The target was a DUF4625 domain-containing protein from an Ignavibacteria bacterium. Its binding site lay mostly on β-strands, with a few loop residues alongside, and the binder was a nanobody of 112 residues.

Target sequence: MRMILISFFLPLLFLSCSREKQVDFRIYDLDIYSIPIDEESTQQEVYASAKVEGFKTISENGNYKFHILLEADLITPDNKVVQSIARLDTTGVQSEKFGKYLNLEVSFILDEKYPLGKYQILLRGKDLMNNKVSEKRQEFTLD

Starting nanobody: EVQLVESGGGLVQAGGSLRLSCVASGIPISNNKMAWYRQPPGNERDWVATIRPLRTEYADSVKGRFTVSRDNAKNTLYLQMNSLEPEDTATYYCWDNAFDIWGQGTLVTVSS

A model of the two together, with the target as the first chain:
């Protein structure tokens, strides 16, 4: 006589909480370059270009909004600091979620009183939606 | 939805003028690096002009003939094209650096 034990394994339905990868507010891929103001100028316009990700978006009247402040500090070859030599205050609003990053750029002019040599940019970011901060440092040569 | 829409292209005789518009949605353009590019028929996309908060730059082939500008109240980038030549025939594209996005383009045909 065969005894058939039918064991019904009810699969445990895990509520799959889609754990979105947490991305911290950060600045990356900082690239610095300069362009003379004109053909005969000793003045250079310096650009600091970077990617910014992990910024908070908030819902506002059926739209998403972000708000980011970037500031650049210049470190001279003799380690003096020119604080907030460039500033960008930027925002955006749309009905869809924003992408993962923005390309942001700040610029400033170095006149002839700035000697040739190795400089640094400290690019400081603040997410004005949640007050989180990030920074990135990059060397460049004024030659 | 962040997007760029170009308009103002068409057929024009050599020596004529056109003004192109690029209307941005979902972002303010006032502080952005933006550019115009063009793609001649059968060729690669060429840089035309760049606008930044404090600077405009032009390709040598268009200097003195083209002017890039923006109207912050209308969130619109412009390209004023004067003294058009047949070599200016192309599809013109607006580009925004912050979002790395392109418009769909507007066709300019310059006849001799």
């Amino acid at each position: 006589m065969r005894m058939i034990l039918i064991s019904f394994f009810l699969p445990l339905l895990f509520l799959s909480c889609s754990r979105e990868k947490q991305v911290d507010f950060r600045i990356y891929d900082l690239d610095i370059y300069s362009i003379p103001i004109d053909e005969e100028s000793t003045q250079q316009e310096v650009y600091a270009s970077a990617k910014v990700e992990g910024f908070k978006t908030i819902s506002e009247n059926g739209n998403y909004k972000f708000h980011i402040l970037l500031e650049a500090d210049l470190i001279t070859p003799d380690n003096k600091v020119v604080q907030s030599i460039a500033r960008l205050d930027t925002t955006g609003v749309q009905s869809e979620k924003f992408g993962k990053y923005l390309n942001l750029e700040v610029s400033f002019i170095l006149d002839e009183k700035y000697p040739l040599g190795k400089y640094q940019i400290l690019l400081r970011g603040k997410d004005l939606m949640n007050n989180k901060v990030s920074e990135k440092r990059q060397e460049f040569t004024l030659d | 939805e962040v997007q760029l829409v170009e308009s103002g292209g068409g057929l024009v005789q050599a020596g004529g003028s056109l003004r192109l518009s690029c209307v941005a949605s979902g972002i303010p353009i006032s502080n952005n690096k933006m550019a115009w590019y063009r793609q001649p028929p059968g060729n690669e996309r060429d840089w035309v002009a760049t606008i930044r908060p404090l600077r405009t730059e032009y390709a040598d082939s268009v200097k003195g003939r083209f002017t890039v500008s923006r109207d912050n109240a209308k969130n619109t980038l412009y390209l004023q094209m004067n003294s058009l030549e047949p070599e200016d025939t192309a599809t013109y594209y607006c580009w925004d650096n912050a979002f790395d996005i392109w418009g769909q383009g507007t066709l300019v045909t310059v006849s001799s």

Residues are numbered sequentially along each chain, not by an antibody convention. At the outset, the nanobody's CDR1 loop met the backbone of target V93, CDR2 faced target Y33, E45, Y47 and E105, and CDR3 lay against target F66, F98, L102 and N103. Every structure and every effect on binding described here came from computation, not from experiment.

## Mutant 1: position 55

Changing R to Y at position 55 of the starting design gave a predicted loss. In CDR2, R55 had formed a salt bridge with target E45 and hydrogen bonds to target Y47 and the P36 backbone. The tyrosine rested against target I35 instead, and nonpolar contact apparently did not repay the polar bonds given up. The starting design remained the current lead.

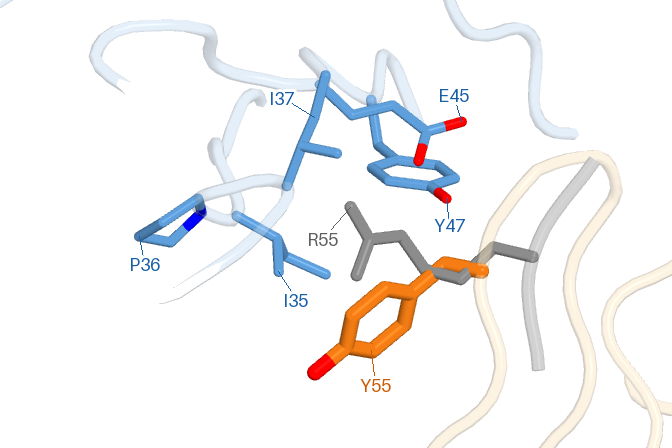
R to Y at position 55, with the old side chain in gray, the new one in orange, and target I35, P36, E45 and Y47 in blue. Throughout, dashed lines are the polar contacts of just the one model drawn; the text counts only contacts that most of the models share.

## Mutant 2: positions 26 and 52

Predicted binding was weaker with G to M at position 26 and R to K at position 52. The binder's M26 kept the backbone hydrogen bond to target V93 and added packing. K52 still reached target Y33 and Y47 but lacked the salt bridge to target E105, suggesting that arginine's reach mattered as well as its charge.

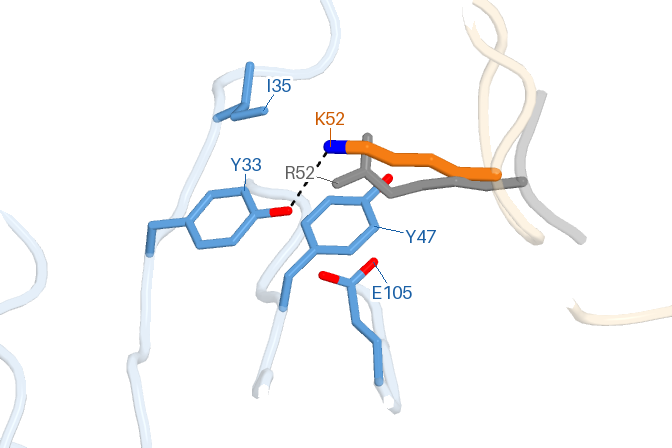
R to K at position 52, beside target Y33, Y47 and E105.

## Mutant 3: positions 52 and 98

Together, R to W at position 52 and A to N at position 98 produced a large predicted loss. Tryptophan could not replace the salt bridge to target E105, but the mutant could not be placed reliably on the target, so no contacts were available to explain the result.

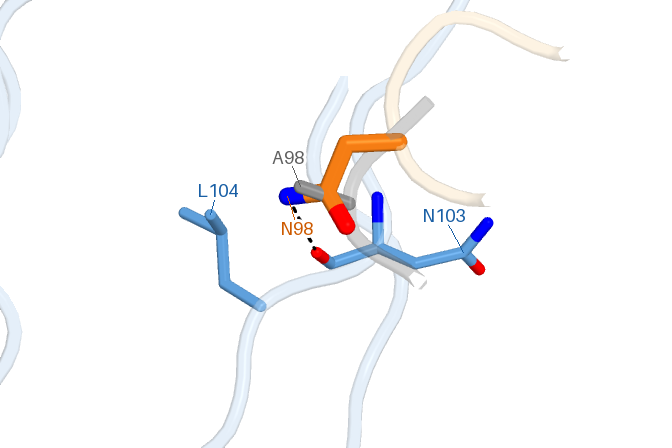
A to N at position 98, with target N103 and L104.

## Mutant 4: positions 99 and 100

The mutant carrying F to Y at position 99 and D to L at position 100 was inferior by the score. In CDR3, Y99 gained a hydrogen bond to target T90 but lost touch with target F98. L100 leaned on target Y101, whereas the aspartate had only grazed target N103. A hydroxyl may have suited the nonpolar patch poorly, though either change could have been responsible.

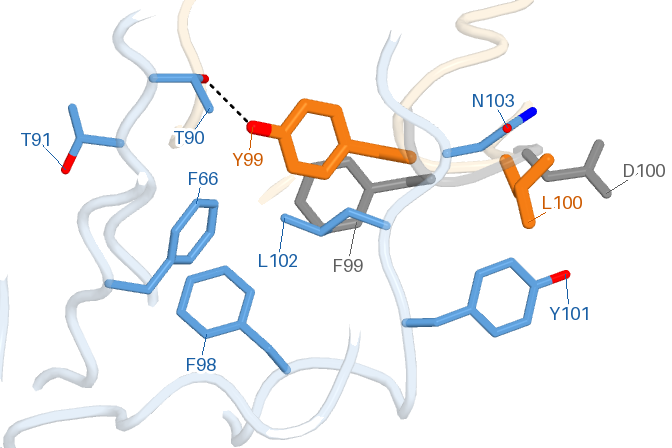
F to Y at position 99 and D to L at position 100, among target F66, T90, F98, Y101 and L102.

## Mutant 5: positions 53 and 99

Pairing P to Q at position 53 with F to L at position 99 brought a large predicted gain. The proline had made no lasting contact, but Q53 lay against target V106 and hydrogen-bonded to the backbones of target R87 and S107 and to the S107 side chain. An amide, being both donor and acceptor, suits exposed strand backbone. L99 retained target F98 and L102 while giving up F66. The new bonds were the likelier source of the gain, although neither change was tested alone. This mutant became the current lead.

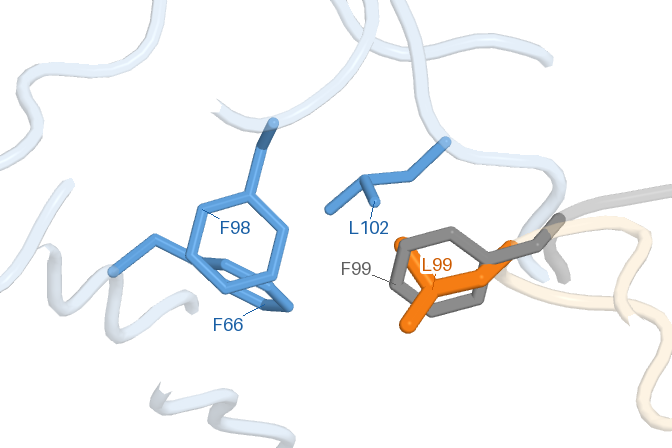
F to L at position 99, against target F66, F98 and L102.

## Mutant 6: positions 26 and 99

With G to L at position 26 and L to V at position 99, predicted binding was much weaker. L26 preserved the backbone bond to target V93 and added side-chain contact there, while V99 exchanged target L102 for F66. Valine may have been too short, or glycine's flexibility may have been missed; the contacts did not account for so large a drop.

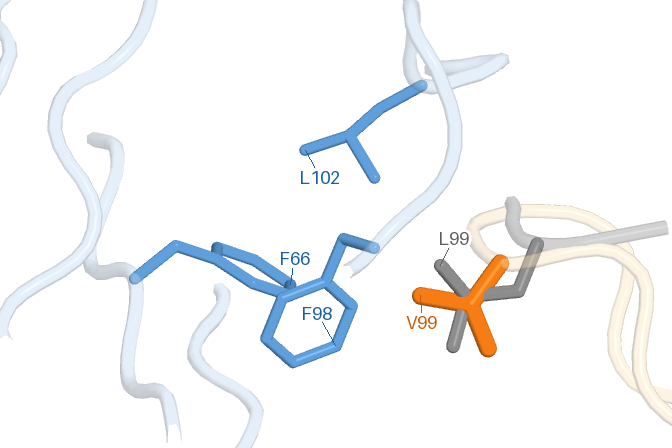
L to V at position 99, near target F66, F98 and L102.

## Mutant 7: positions 55 and 98

The changes R to M at position 55 and A to S at position 98 left predicted binding about level, and were not kept. M55 touched target I37 and E45 without the former salt bridge, and S98 maintained the backbone bond to target N103. The bridge thus seemed dispensable in this setting.

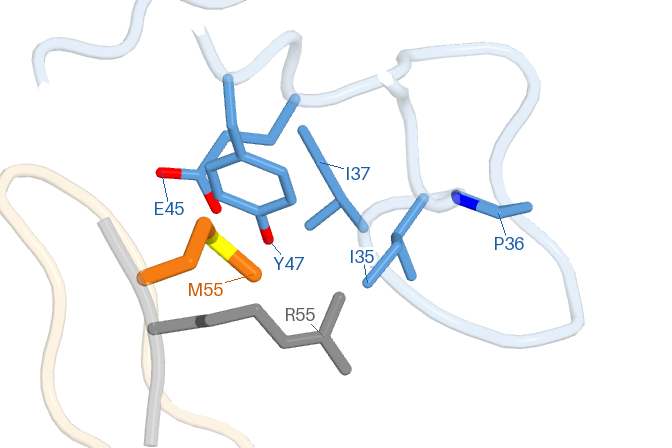
R to M at position 55, with target I35, I37, E45 and Y47.

## Mutant 8: positions 26 and 52

Combining G to F at position 26 with R to Y at position 52 was expected to hurt greatly. F26 pressed on target V93 but lost its backbone bond there. Y52 held on to target Y47 while forfeiting the hydrogen bond to target Y33 and the salt bridge to E105. Both rings had displaced polar interactions, a plausible reason for the loss.

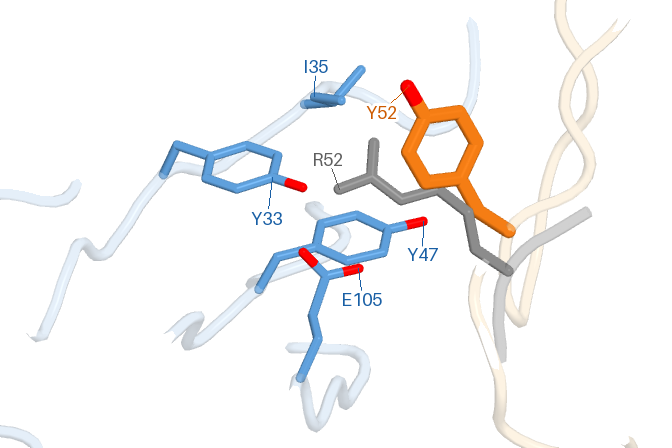
R to Y at position 52, facing target Y33, Y47 and E105.

## Mutant 9: positions 27 and 52

Changing I to N at position 27 and R to L at position 52 led to a predicted loss. Binder residue 27 only brushed the target in either form. L52 contacted target Y47 but neither Y33 nor E105, again pointing to the value of arginine's guanidinium group.

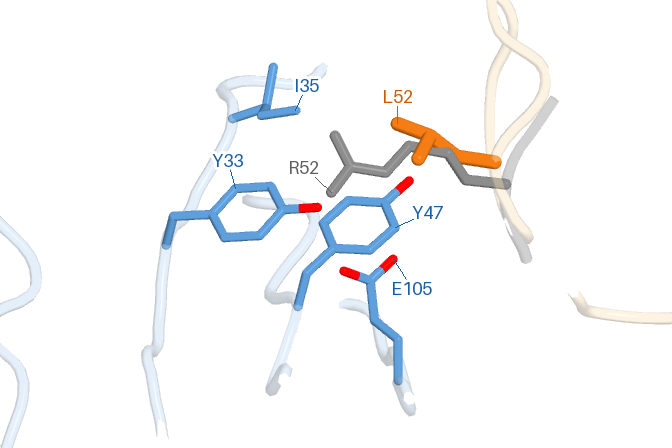
R to L at position 52, near target Y33, Y47 and E105.

## Mutant 10: position 98

On its own, A to Y at position 98 weakened predicted binding. Y98 kept the backbone bond to target N103, packed against target L88, N103 and L104, and hydrogen-bonded to the target E105 backbone. These added contacts did not explain the loss; perhaps the ring was too bulky for a residue held so close to a strand.

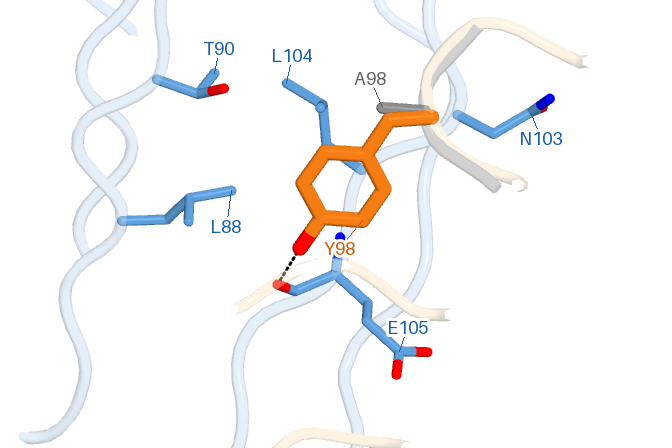
A to Y at position 98, among target L88, N103, L104 and E105.

## Mutant 11: positions 98 and 99

The combination of A to S at position 98 and L to A at position 99 was far inferior by the score. S98 still bonded to the target N103 backbone, but A99 no longer reached target F98 or L102. Since the serine had been tolerated in mutant 7, the lost hydrophobic contact was the probable cause.

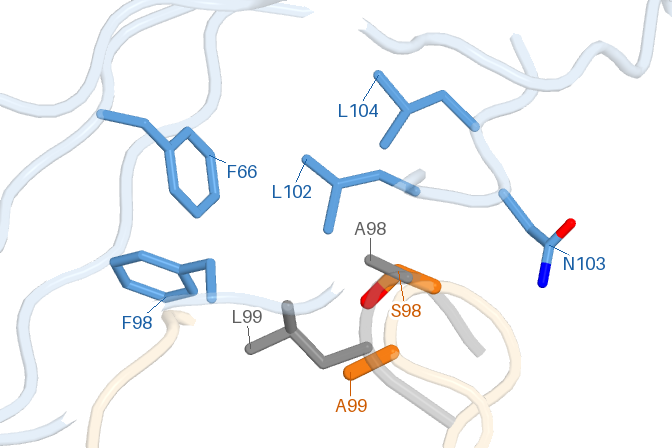
A to S at position 98 and L to A at position 99, with target F66, F98, L102 and N103.

## Mutant 12: positions 28 and 99

Introducing P to M at position 28 and L to I at position 99 made little predicted difference, and the current lead stood. Unlike proline, M28 had a backbone NH, and it formed a main-chain hydrogen bond with target T91. I99 lay on target F66 and F98 rather than F98 and L102, apparently an acceptable exchange, unless the two changes offset each other.

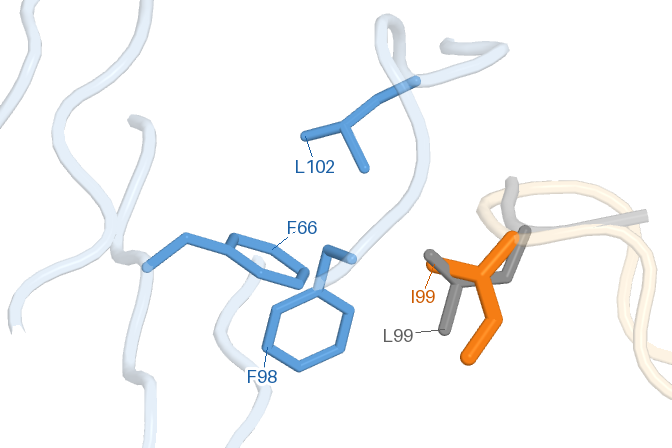
L to I at position 99, beside target F66, F98 and L102.

## Mutant 13: position 28

The single change P to T at position 28 was expected to help, and it entered the current lead. Proline had simply rested on target T91, whereas threonine bonded to that residue's backbone through both its own main chain and its hydroxyl. Because methionine had made the main-chain bond without evident benefit, the hydroxyl probably contributed.

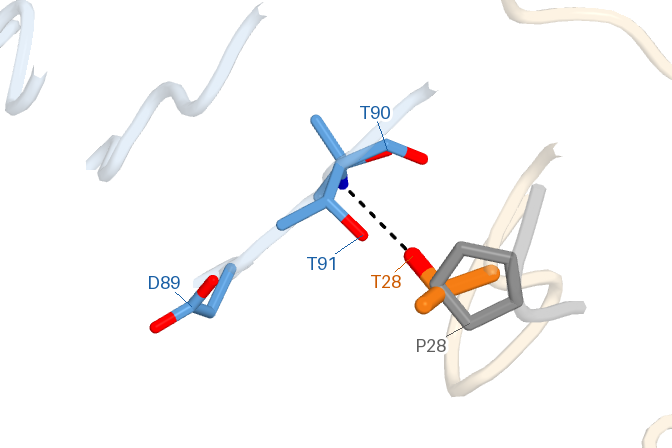
P to T at position 28, alongside target D89, T90 and T91.

## Mutant 14: positions 53 and 55

After Q to R at position 53 and R to M at position 55, predicted binding was weaker. R53 kept the bonds to target S107 but lost target R87 and V106, and M55 gave up the salt bridge to target E45. As M55 had been tolerated in mutant 7, removal of the glutamine seemed the more costly change.

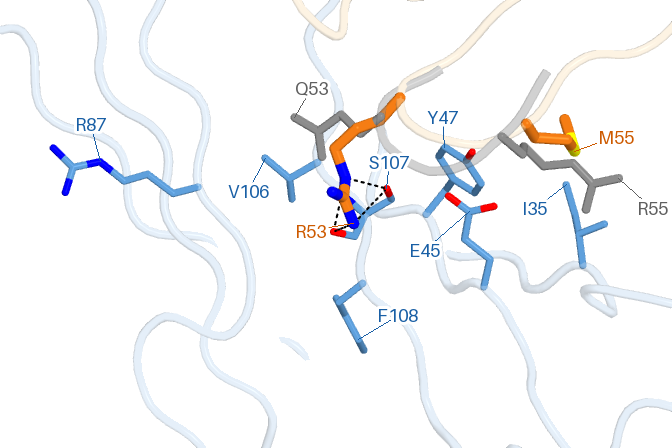
Q to R at position 53 and R to M at position 55, with target E45, Y47, R87, V106 and S107.

## Mutant 15: positions 31 and 98

Changing N to M at position 31 and A to V at position 98 yielded a predicted gain, and both were carried forward. The asparagine had scarcely reached target L88, but M31 extended across target R87, L88 and D89. V98 kept the backbone bond to target N103 and added contact with target L102. Moderate nonpolar bulk at either position, or both, may have improved the fit.

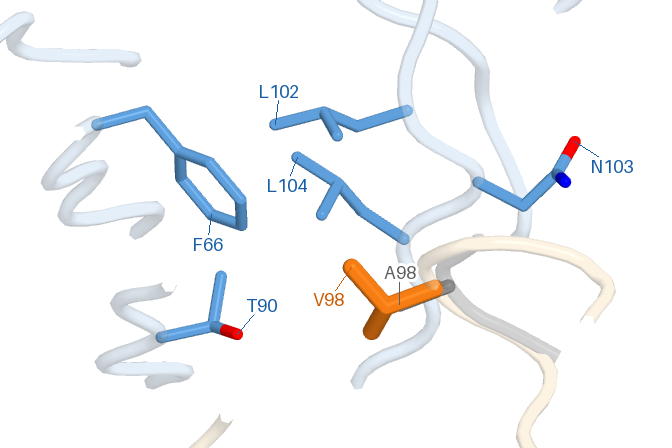
A to V at position 98, near target F66, L102, N103 and L104.

## Mutant 16: position 28

With T to S at position 28, predicted binding was essentially unchanged, and threonine was retained. S28 made the same hydrogen bonds to target T91 without packing against it, which suggested that the hydroxyl mattered more than the methyl group.

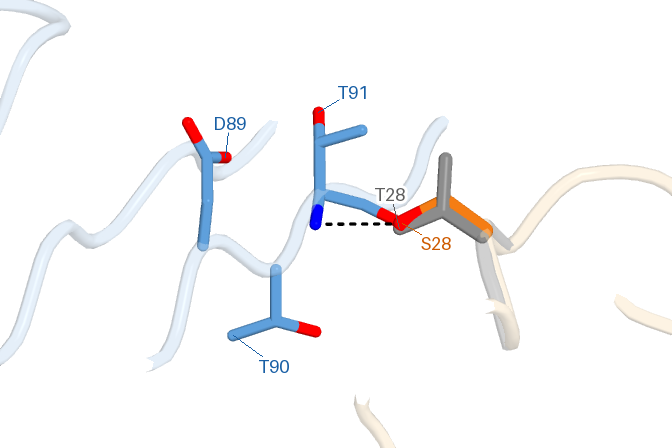
T to S at position 28, beside target D89, T90 and T91.

## The resulting design

Mutant 15 was the best design overall, far superior to the start by the score. It carried P to T at position 28, N to M at position 31, P to Q at position 53, A to V at position 98 and F to L at position 99.

Final nanobody: EVQLVESGGGLVQAGGSLRLSCVASGITISMNKMAWYRQPPGNERDWVATIRQLRTEYADSVKGRFTVSRDNAKNTLYLQMNSLEPEDTATYYCWDNVLDIWGQGTLVTVSS

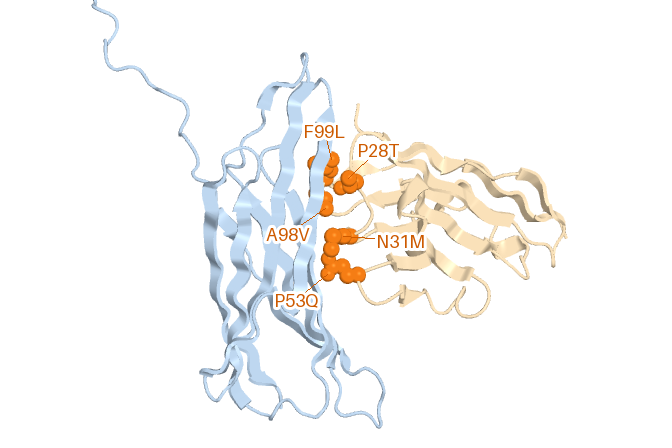
The whole final complex, with the target in pale blue, the binder in pale orange, and side chains that differ from the start as orange spheres.

The predictions favored a binder that hydrogen-bonded to the target's strand backbone, through a small hydroxyl side chain at position 28 for target T91 and glutamine at position 53 for target R87 and S107. They also favored arginine at position 52, which linked target Y33, Y47 and E105. Position 55 appeared more forgiving, accepting methionine in one mutant, though not tyrosine in another.

For packing, the preference was for medium-sized nonpolar side chains: leucine or isoleucine at position 99 on the patch of target F66, F98 and L102, and valine at position 98 together with methionine at position 31. The predictions argued against a large ring at position 98 and a shortened side chain at position 99. Every mutant that replaced binder G26 or R52 also fared worse, although each carried a second change, so both residues were best left in place.